Mutating a minibinder against a DUF1579 domain-containing protein

The target is a DUF1579 domain-containing protein from Actinomycetes.

Target sequence: MDLGDRGDMTTQTTNPPVDDGRHDFDFLAGTWRVHHRKLADMTDPTCEEWVEFEGVQWMRQTLGGLGNVDNLRVESMPNGRSFEGMSVRLFDVEAGLWRIWWASTAAPGHLDSPVSGRWNGKRGDFHGADVVNGTPVSVRFEWTVEDGDTARWEQFFSFDEGSTWVHNWRMSFTRLDGDTAPLA

Starting binder sequence: GLSVEEAIEEFRQSAQKLAEENPKKFGNHGEKIAERLEKALEEGKSLEEVAELAQRMIKRLAKAGKKRFAPLIELLEKLKGVIEENAAEEAAQQ

A model of the two together, with the target as the first chain:
Amino acid sequence: MDLGDRGDMTTQTTNPPVDDGRHDFDFLAGTWRVHHRKLADMTDPTCEEWVEFEGVQWMRQTLGGLGNVDNLRVESMPNGRSFEGMSVRLFDVEAGLWRIWWASTAAPGHLDSPVSGRWNGKRGDFHGADVVNGTPVSVRFEWTVEDGDTARWEQFFSFDEGSTWVHNWRMSFTRLDGDTAPLA
Amino acid sequence: GLSVEEAIEEFRQSAQKLAEENPKKFGNHGEKIAERLEKALEEGKSLEEVAELAQRMIKRLAKAGKKRFAPLIELLEKLKGVIEENAAEEAAQQ
Repeated sequence: MDLGDRGDMTTQTTNPPVDDGRHDFDFLAGTWRVHHRKLADMTDPTCEEWVEFEGVQWMRQTLGGLGNVDNLRVESMPNGRSFEGMSVRLFDVEAGLWRIWWASTAAPGHLDSPVSGRWNGKRGDFHGADVVNGTPVSVRFEWTVEDGDTARWEQFFSFDEGSTWVHNWRMSFTRLDGDTAPLA
Repeated sequence: GLSVEEAIEEFRQSAQKLAEENPKKFGNHGEKIAERLEKALEEGKSLEEVAELAQRMIKRLAKAGKKRFAPLIELLEKLKGVIEENAAEEAAQQ
């Protein structure tokens, strides 16, 4: 049975908690109101128009904390349509880093190539790659934990292999109190 | 001199040649710039407003990668100059 081939689970879970970064997304569990500020066209390096919209994100842990999944929902984008996104995050124990994949209703059936990175204190920094308008871009995510109830995520593209970076999206998170995570 | 519409088309063709010679570097960025300037004209923006848009695009390209986009910036600076000349000619007729 292939599930039994995933290593010796007894030696990884019974010792004192490992502080290798696997708990660094724990803060994100639960439900958040998210204010978005995003360039209207992130693929166009001349774009100067910013749009703002509101959404909700709900994150839950899985795999004993070695993974998590969130759902991000926007009821009304600037174009009047709804939008949904999903992040899957997996902690790579051997490399000591997180890998983060994205899928959304904008590209059904597709899972983006992951970004990879880690946290240092209250800051998380993640890097990956994409192709826009037929050209390669580098992608950077920055997470900032402000306090237990607020956080920020920001995205940057580089059109020149990491020499310069263009900020194109900010999500500002405020925790929603009260009810437990939304029922699927 | 060239009309603004003719100058935008000349810019598009020059940017297309840059993209043909190095598609991973330029892709269709020049085409999108031309389309936005044409759209501004179609919406009735003044030539001064279109020149200001071109200037902002130049600044944004430089911030996104001055060395990477230098050939495209040079083409757009030339186009902006033609738009400014045409705007000055219109103002002188009033």

All structures and binding outcomes here are computed predictions, not measurements.

1. With binder His29 to Arg, the complex is predicted to hold together far less tightly than with the starting design. His29, in helix 2, rests against target Pro45 and Phe159, while the Arg variant has no reliable placement. A flexible, charged side chain probably suits this nonpolar patch less well than a ring.

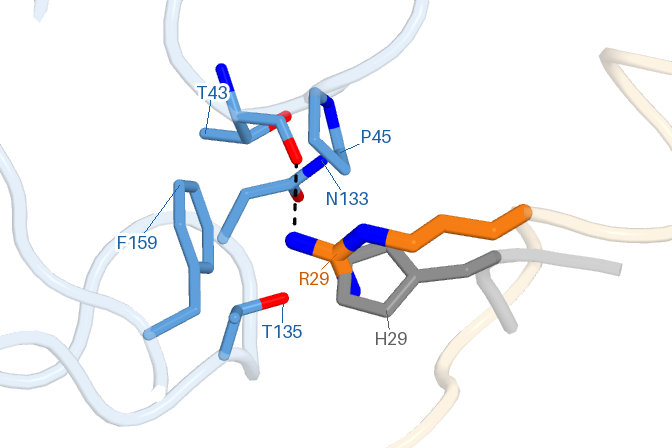
His29 to Arg, with the old side chain in gray, the new one in orange, and target residues including Pro45 and Phe159 in blue. The close-ups each come from a single predicted structure, whose polar contacts are dashed; the text counts only contacts that most of the models share.

2. Arg36 to His: predicted binding deteriorates sharply. From helix 2, Arg36 forms a salt bridge with target Asp44 and hydrogen bonds with target Thr46, including its backbone. The variant's pose is uncertain, but histidine is shorter and mostly neutral, so it plausibly lacks the reach and charge needed.

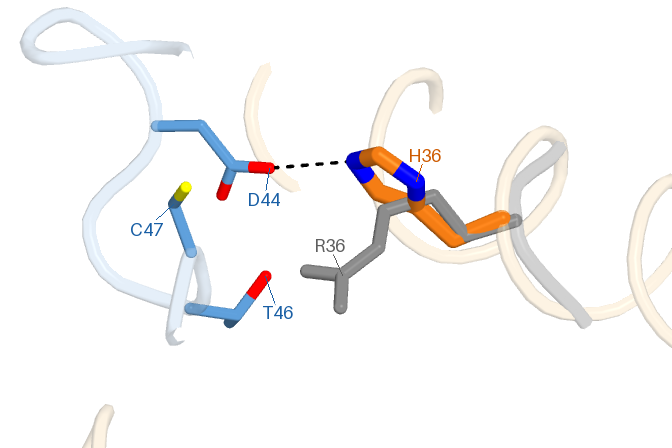
Arg36 to His, with target Asp44, Thr46 and Cys47.

3. Modelling Gly65 to Lys suggests much poorer binding. This loop glycine only grazes target Asp160 and Thr164, and the variant cannot be placed with confidence. The contacts don't explain the loss, though the loop may need a backbone shape that glycine adopts easily.

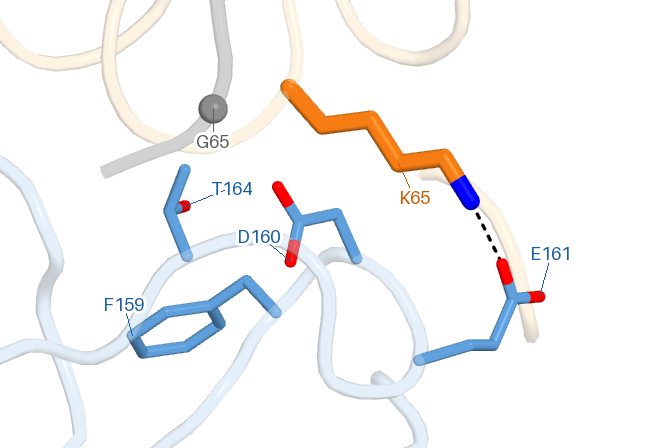
Gly65 to Lys, with target Phe159, Asp160, Glu161 and Thr164.

4. Phe26 to Tyr, Arg36 to Thr, Leu61 to Glu and Phe69 to Val together are predicted to be strongly affinity-reducing. No dependable pose emerges. The set removes the charge that pairs with target Asp44 and changes two hydrophobic residues lying against target Pro45, but no single mutation can be blamed.

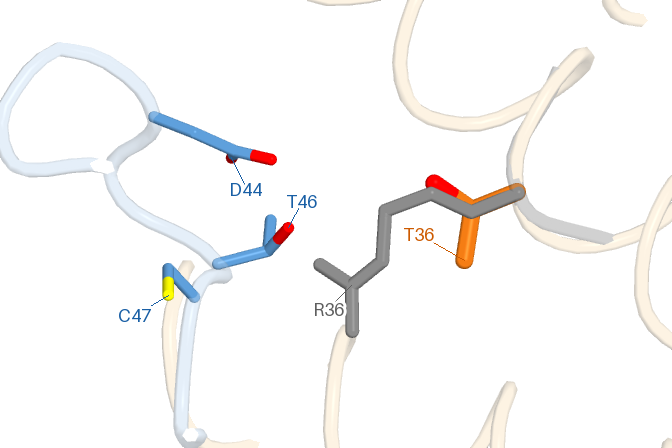
Arg36 to Thr, with the variant laid onto the earlier design's pose beside target Asp44, Thr46 and Cys47.

5. The Phe69 to Tyr variant is predicted to be a far worse binder. Either ring, in helix 4, sits against target Pro45 and Phe159. Elsewhere, binder Asn28 loses target Asn133, while binder Arg60, Lys63 and Arg68 gain contacts with target Pro45, Thr164 and Phe159, respectively. These shifts don't account for the drop; perhaps the added hydroxyl is costly to bury in a nonpolar spot.

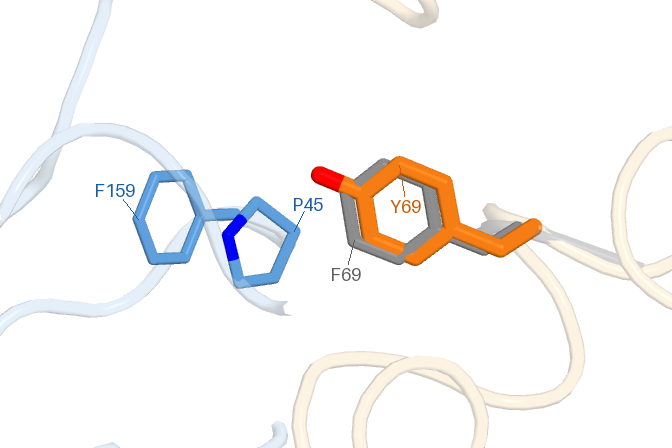
Phe69 to Tyr, with target Pro45 and Phe159.

6. The computed outcome of Met57 to Ser is a large loss of binding. Met57, in helix 3, lies against target Thr46, and the variant has no well-defined pose. A small polar serine probably leaves that threonine poorly covered.

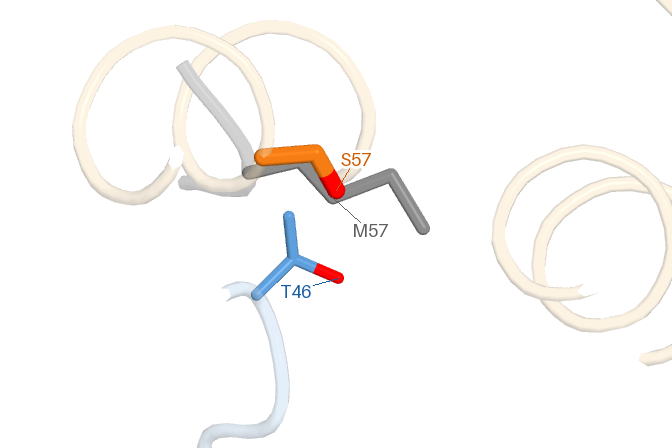
Met57 to Ser, with target Thr46.

7. With Leu61 to Asp, the binder is expected to grip the target far less tightly. Leu61, also in helix 3, covers target Pro45 and Thr46. The variant's placement is unresolved, but burying a carboxylate there would likely cost both hydrophobic contact and hydration.

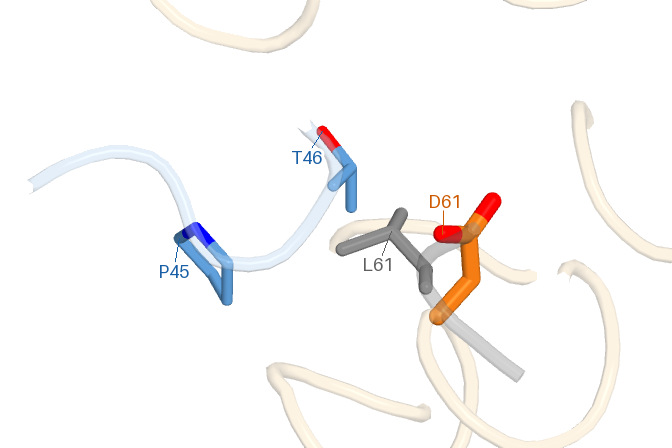
Leu61 to Asp, with target Pro45 and Thr46.

8. Arg56 to Ala: modelled binding falls steeply. This helix 3 arginine lies along target Glu48 and forms a salt bridge with it. Alanine has neither the length nor the charge, which may be why no convincing complex results. The starting design remains the best design so far.

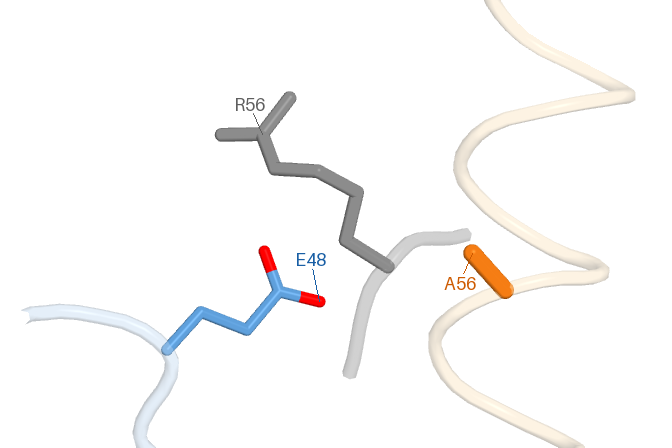
Arg56 to Ala, with target Glu48.

9. The prediction for Lys25 to Ser suggests better binding. Both residues only brush target Thr135 from a binder loop, so the contacts offer no explanation. Ser25 is carried forward in the best design so far.

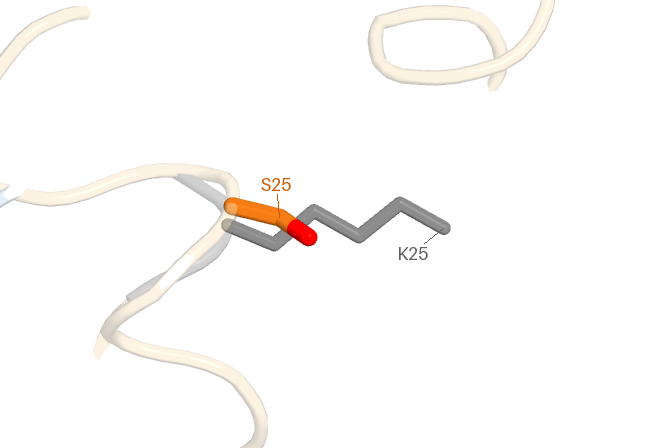
Lys25 to Ser, with no target residue close enough to be drawn.

10. Gly27 to Pro, His29 to Arg, Arg36 to Lys and Met57 to Leu, as a group, greatly reduce predicted affinity. Beforehand, binder His29 touches target Pro45, Asn133 and Phe159 and hydrogen bonds to target Thr135; afterwards, the pose is too uncertain to read. Arg29 is a reasonable suspect because it was damaging alone, but this variant does not separate the four. None is kept.

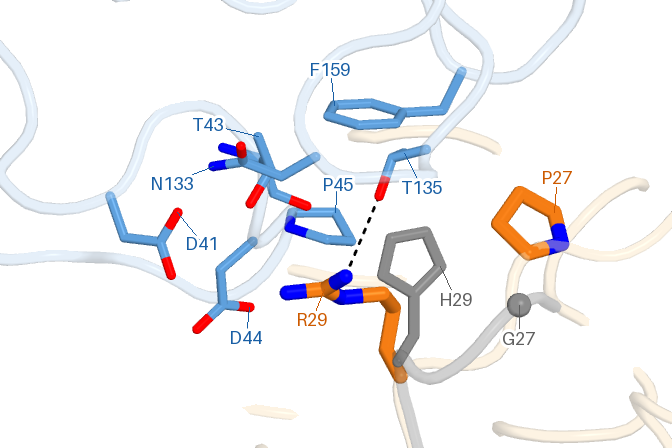
His29 to Arg and Gly27 to Pro, with target residues including Pro45, Asn133, Thr135 and Phe159.

11. The variant with Arg36 to Lys alone is predicted to be a better binder than the best design so far. Lysine keeps the salt bridge to target Asp44 and the hydrogen bond to target Thr46. That fits a need for a long, positive side chain, although it doesn't show why lysine beats arginine. Lys36 is kept alongside Ser25, a reminder that a losing group can hide a useful mutation.

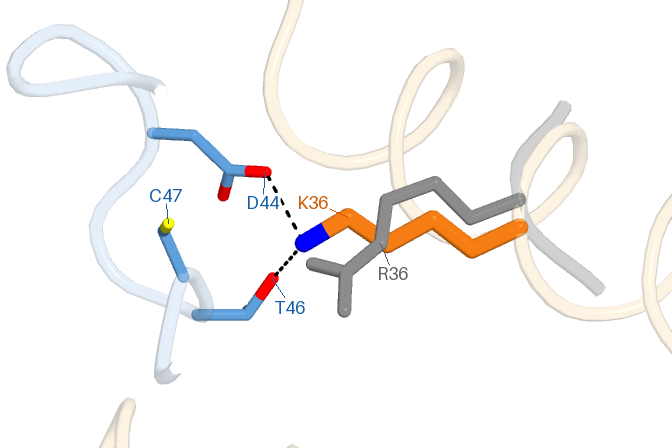
Arg36 to Lys, with target Asp44, Thr46 and Cys47.

12. The outcome of Phe26 to Ala, Gly27 to Pro, His29 to Trp and Arg68 to Phe is a predicted gain in binding. Ala26 gives up a faint contact with target Thr135, while Pro27 now settles against it. Trp29 retains target Pro45 and Phe159 and adds a hydrogen bond to the backbone of target Thr43. In helix 4, Phe68 packs against target Phe159 and Asp160, sacrificing arginine's hydrogen bond to the Phe159 backbone and its salt bridge with target Glu161. Binder Lys24, Asn28 and Ala64 also lose interactions with target Pro136, Asn133 and Thr164, respectively. Fuller aromatic packing around target Phe159 may outweigh these losses, but the credit belongs to the set, and all four are carried forward.

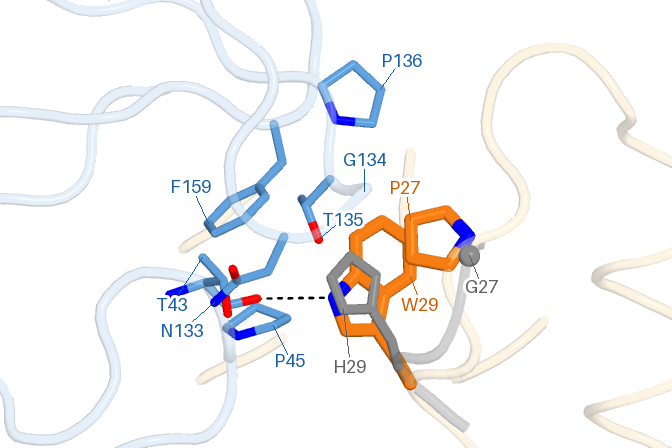
His29 to Trp and Gly27 to Pro, with target residues including Thr43, Pro45, Thr135 and Phe159.

13. With Ile33 to Val, Met57 to Glu, Ala64 to Gly and Phe69 to Asp, the modelled complex is far weaker than with the best design so far. Binder Ile33 and Met57 had covered target Thr46, and Phe69 had covered target Pro45 and Phe159. The new pose is unreliable. Trimming side chains and adding acids at these nonpolar contacts probably hurts, though the individual effects are unknown.

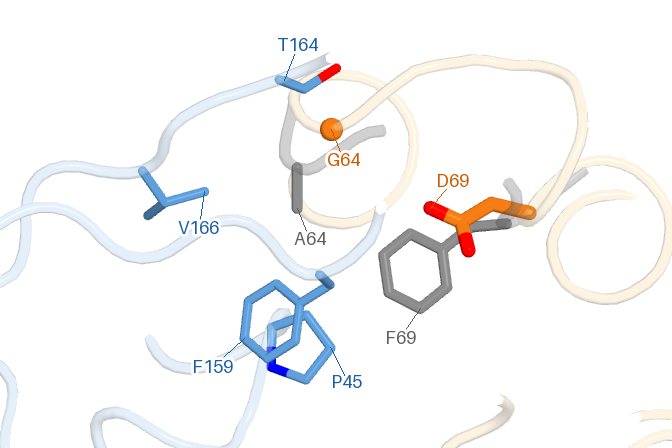
Ala64 to Gly and Phe69 to Asp, with the variant laid onto the earlier design's pose beside target Pro45, Phe159, Thr164 and Val166.

14. Trp29 to Ile, Ala64 to Tyr, Phe68 to Lys and Phe69 to Leu: computed binding deteriorates greatly. Positions 29, 68 and 69 all stop packing against target Phe159; Ile29 still meets target Pro45, which Leu69 only skims. Tyr64 reaches target Trp165 and Val166, Lys68 pairs with target Glu161, and binder Arg60 gains a hydrogen bond to the target Pro45 backbone. These additions apparently cannot replace the aromatic cluster, although no mutation is isolated here.

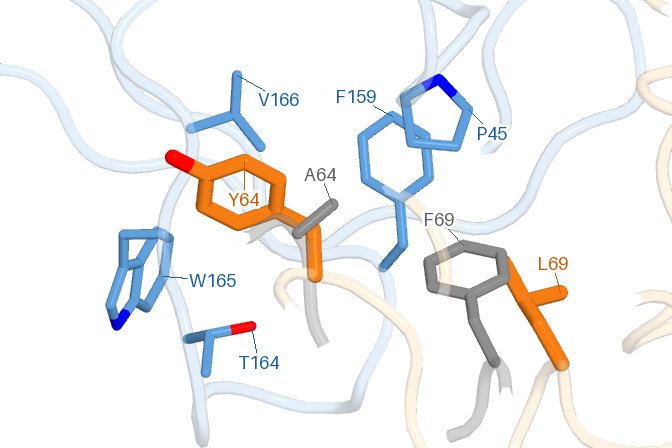
Ala64 to Tyr and Phe69 to Leu, with target residues including Pro45, Phe159, Trp165 and Val166.

15. Modelling Ala64 to Val points to poorer binding. Ala64, in helix 3, lightly touches target Pro45, Phe159, Asp160, Thr164 and Val166. Valine presses against Val166, but the salt bridge between binder Arg56 and target Glu48 disappears. The extra bulk may nudge the helix out of position.

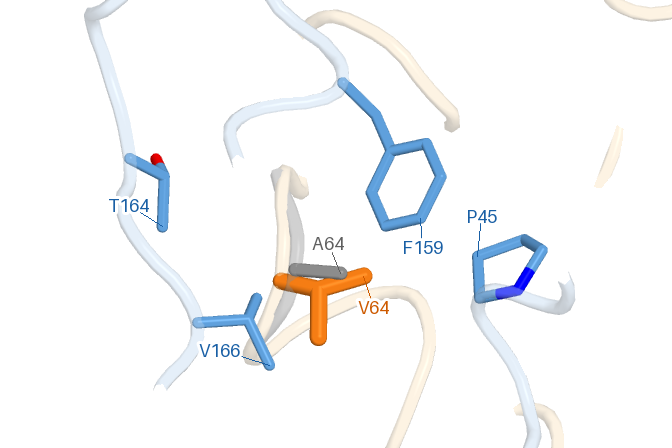
Ala64 to Val, with target Pro45, Phe159, Thr164 and Val166.

16. Lys63 to Leu is predicted to be roughly affinity-neutral. This helix 3 lysine makes only glancing contact with target Thr164, as leucine does with target Thr164 and Val166. The side chain seems to contribute little, and Lys63 stays.

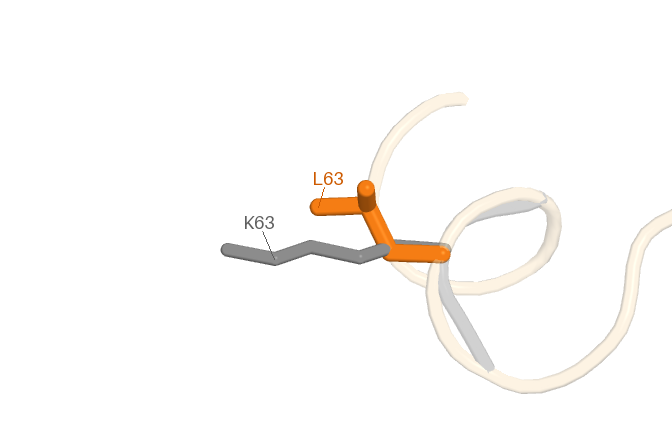
Lys63 to Leu, with no target residue near enough to be drawn.

The best design overall carries Lys25 to Ser, Phe26 to Ala, Gly27 to Pro, His29 to Trp, Arg36 to Lys and Arg68 to Phe. It is predicted to bind far better than the start, with a confidently modelled interface.

Final binder sequence: GLSVEEAIEEFRQSAQKLAEENPKSAPNWGEKIAEKLEKALEEGKSLEEVAELAQRMIKRLAKAGKKFFAPLIELLEKLKGVIEENAAEEAAQQ

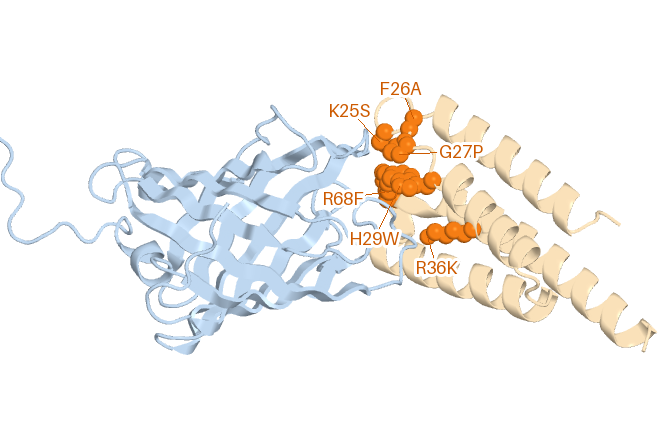
The whole final complex, with the target in pale blue, the binder in pale orange and the side chains that differ from the start as orange spheres.

For this target, the predictions favor a hydrophobic center over target Pro45, Thr46 and Phe159. The binder's aromatic Trp29, Phe68 and Phe69 gather around target Phe159, its aliphatic Ile33, Met57 and Leu61 cover target Thr46, and positions 29, 61 and 69 share target Pro45. Around that center, they favor long, positive side chains facing the target's acidic loop: binder Lys32 with target Asp41, Lys36 with target Asp44, and Arg56 and Arg60 with target Glu48. In the binder loop near target Thr135, they prefer Ser25, Ala26 and Pro27, though the last two are supported only as a package with Trp29 and Phe68.

The predictions also favor keeping binder Ala64 and Gly65 small. They argue against small polar or acidic replacements at 57 and 61, arginine at 29, loss of the positive side chain at 36 or 56, and even one added hydroxyl on Phe69.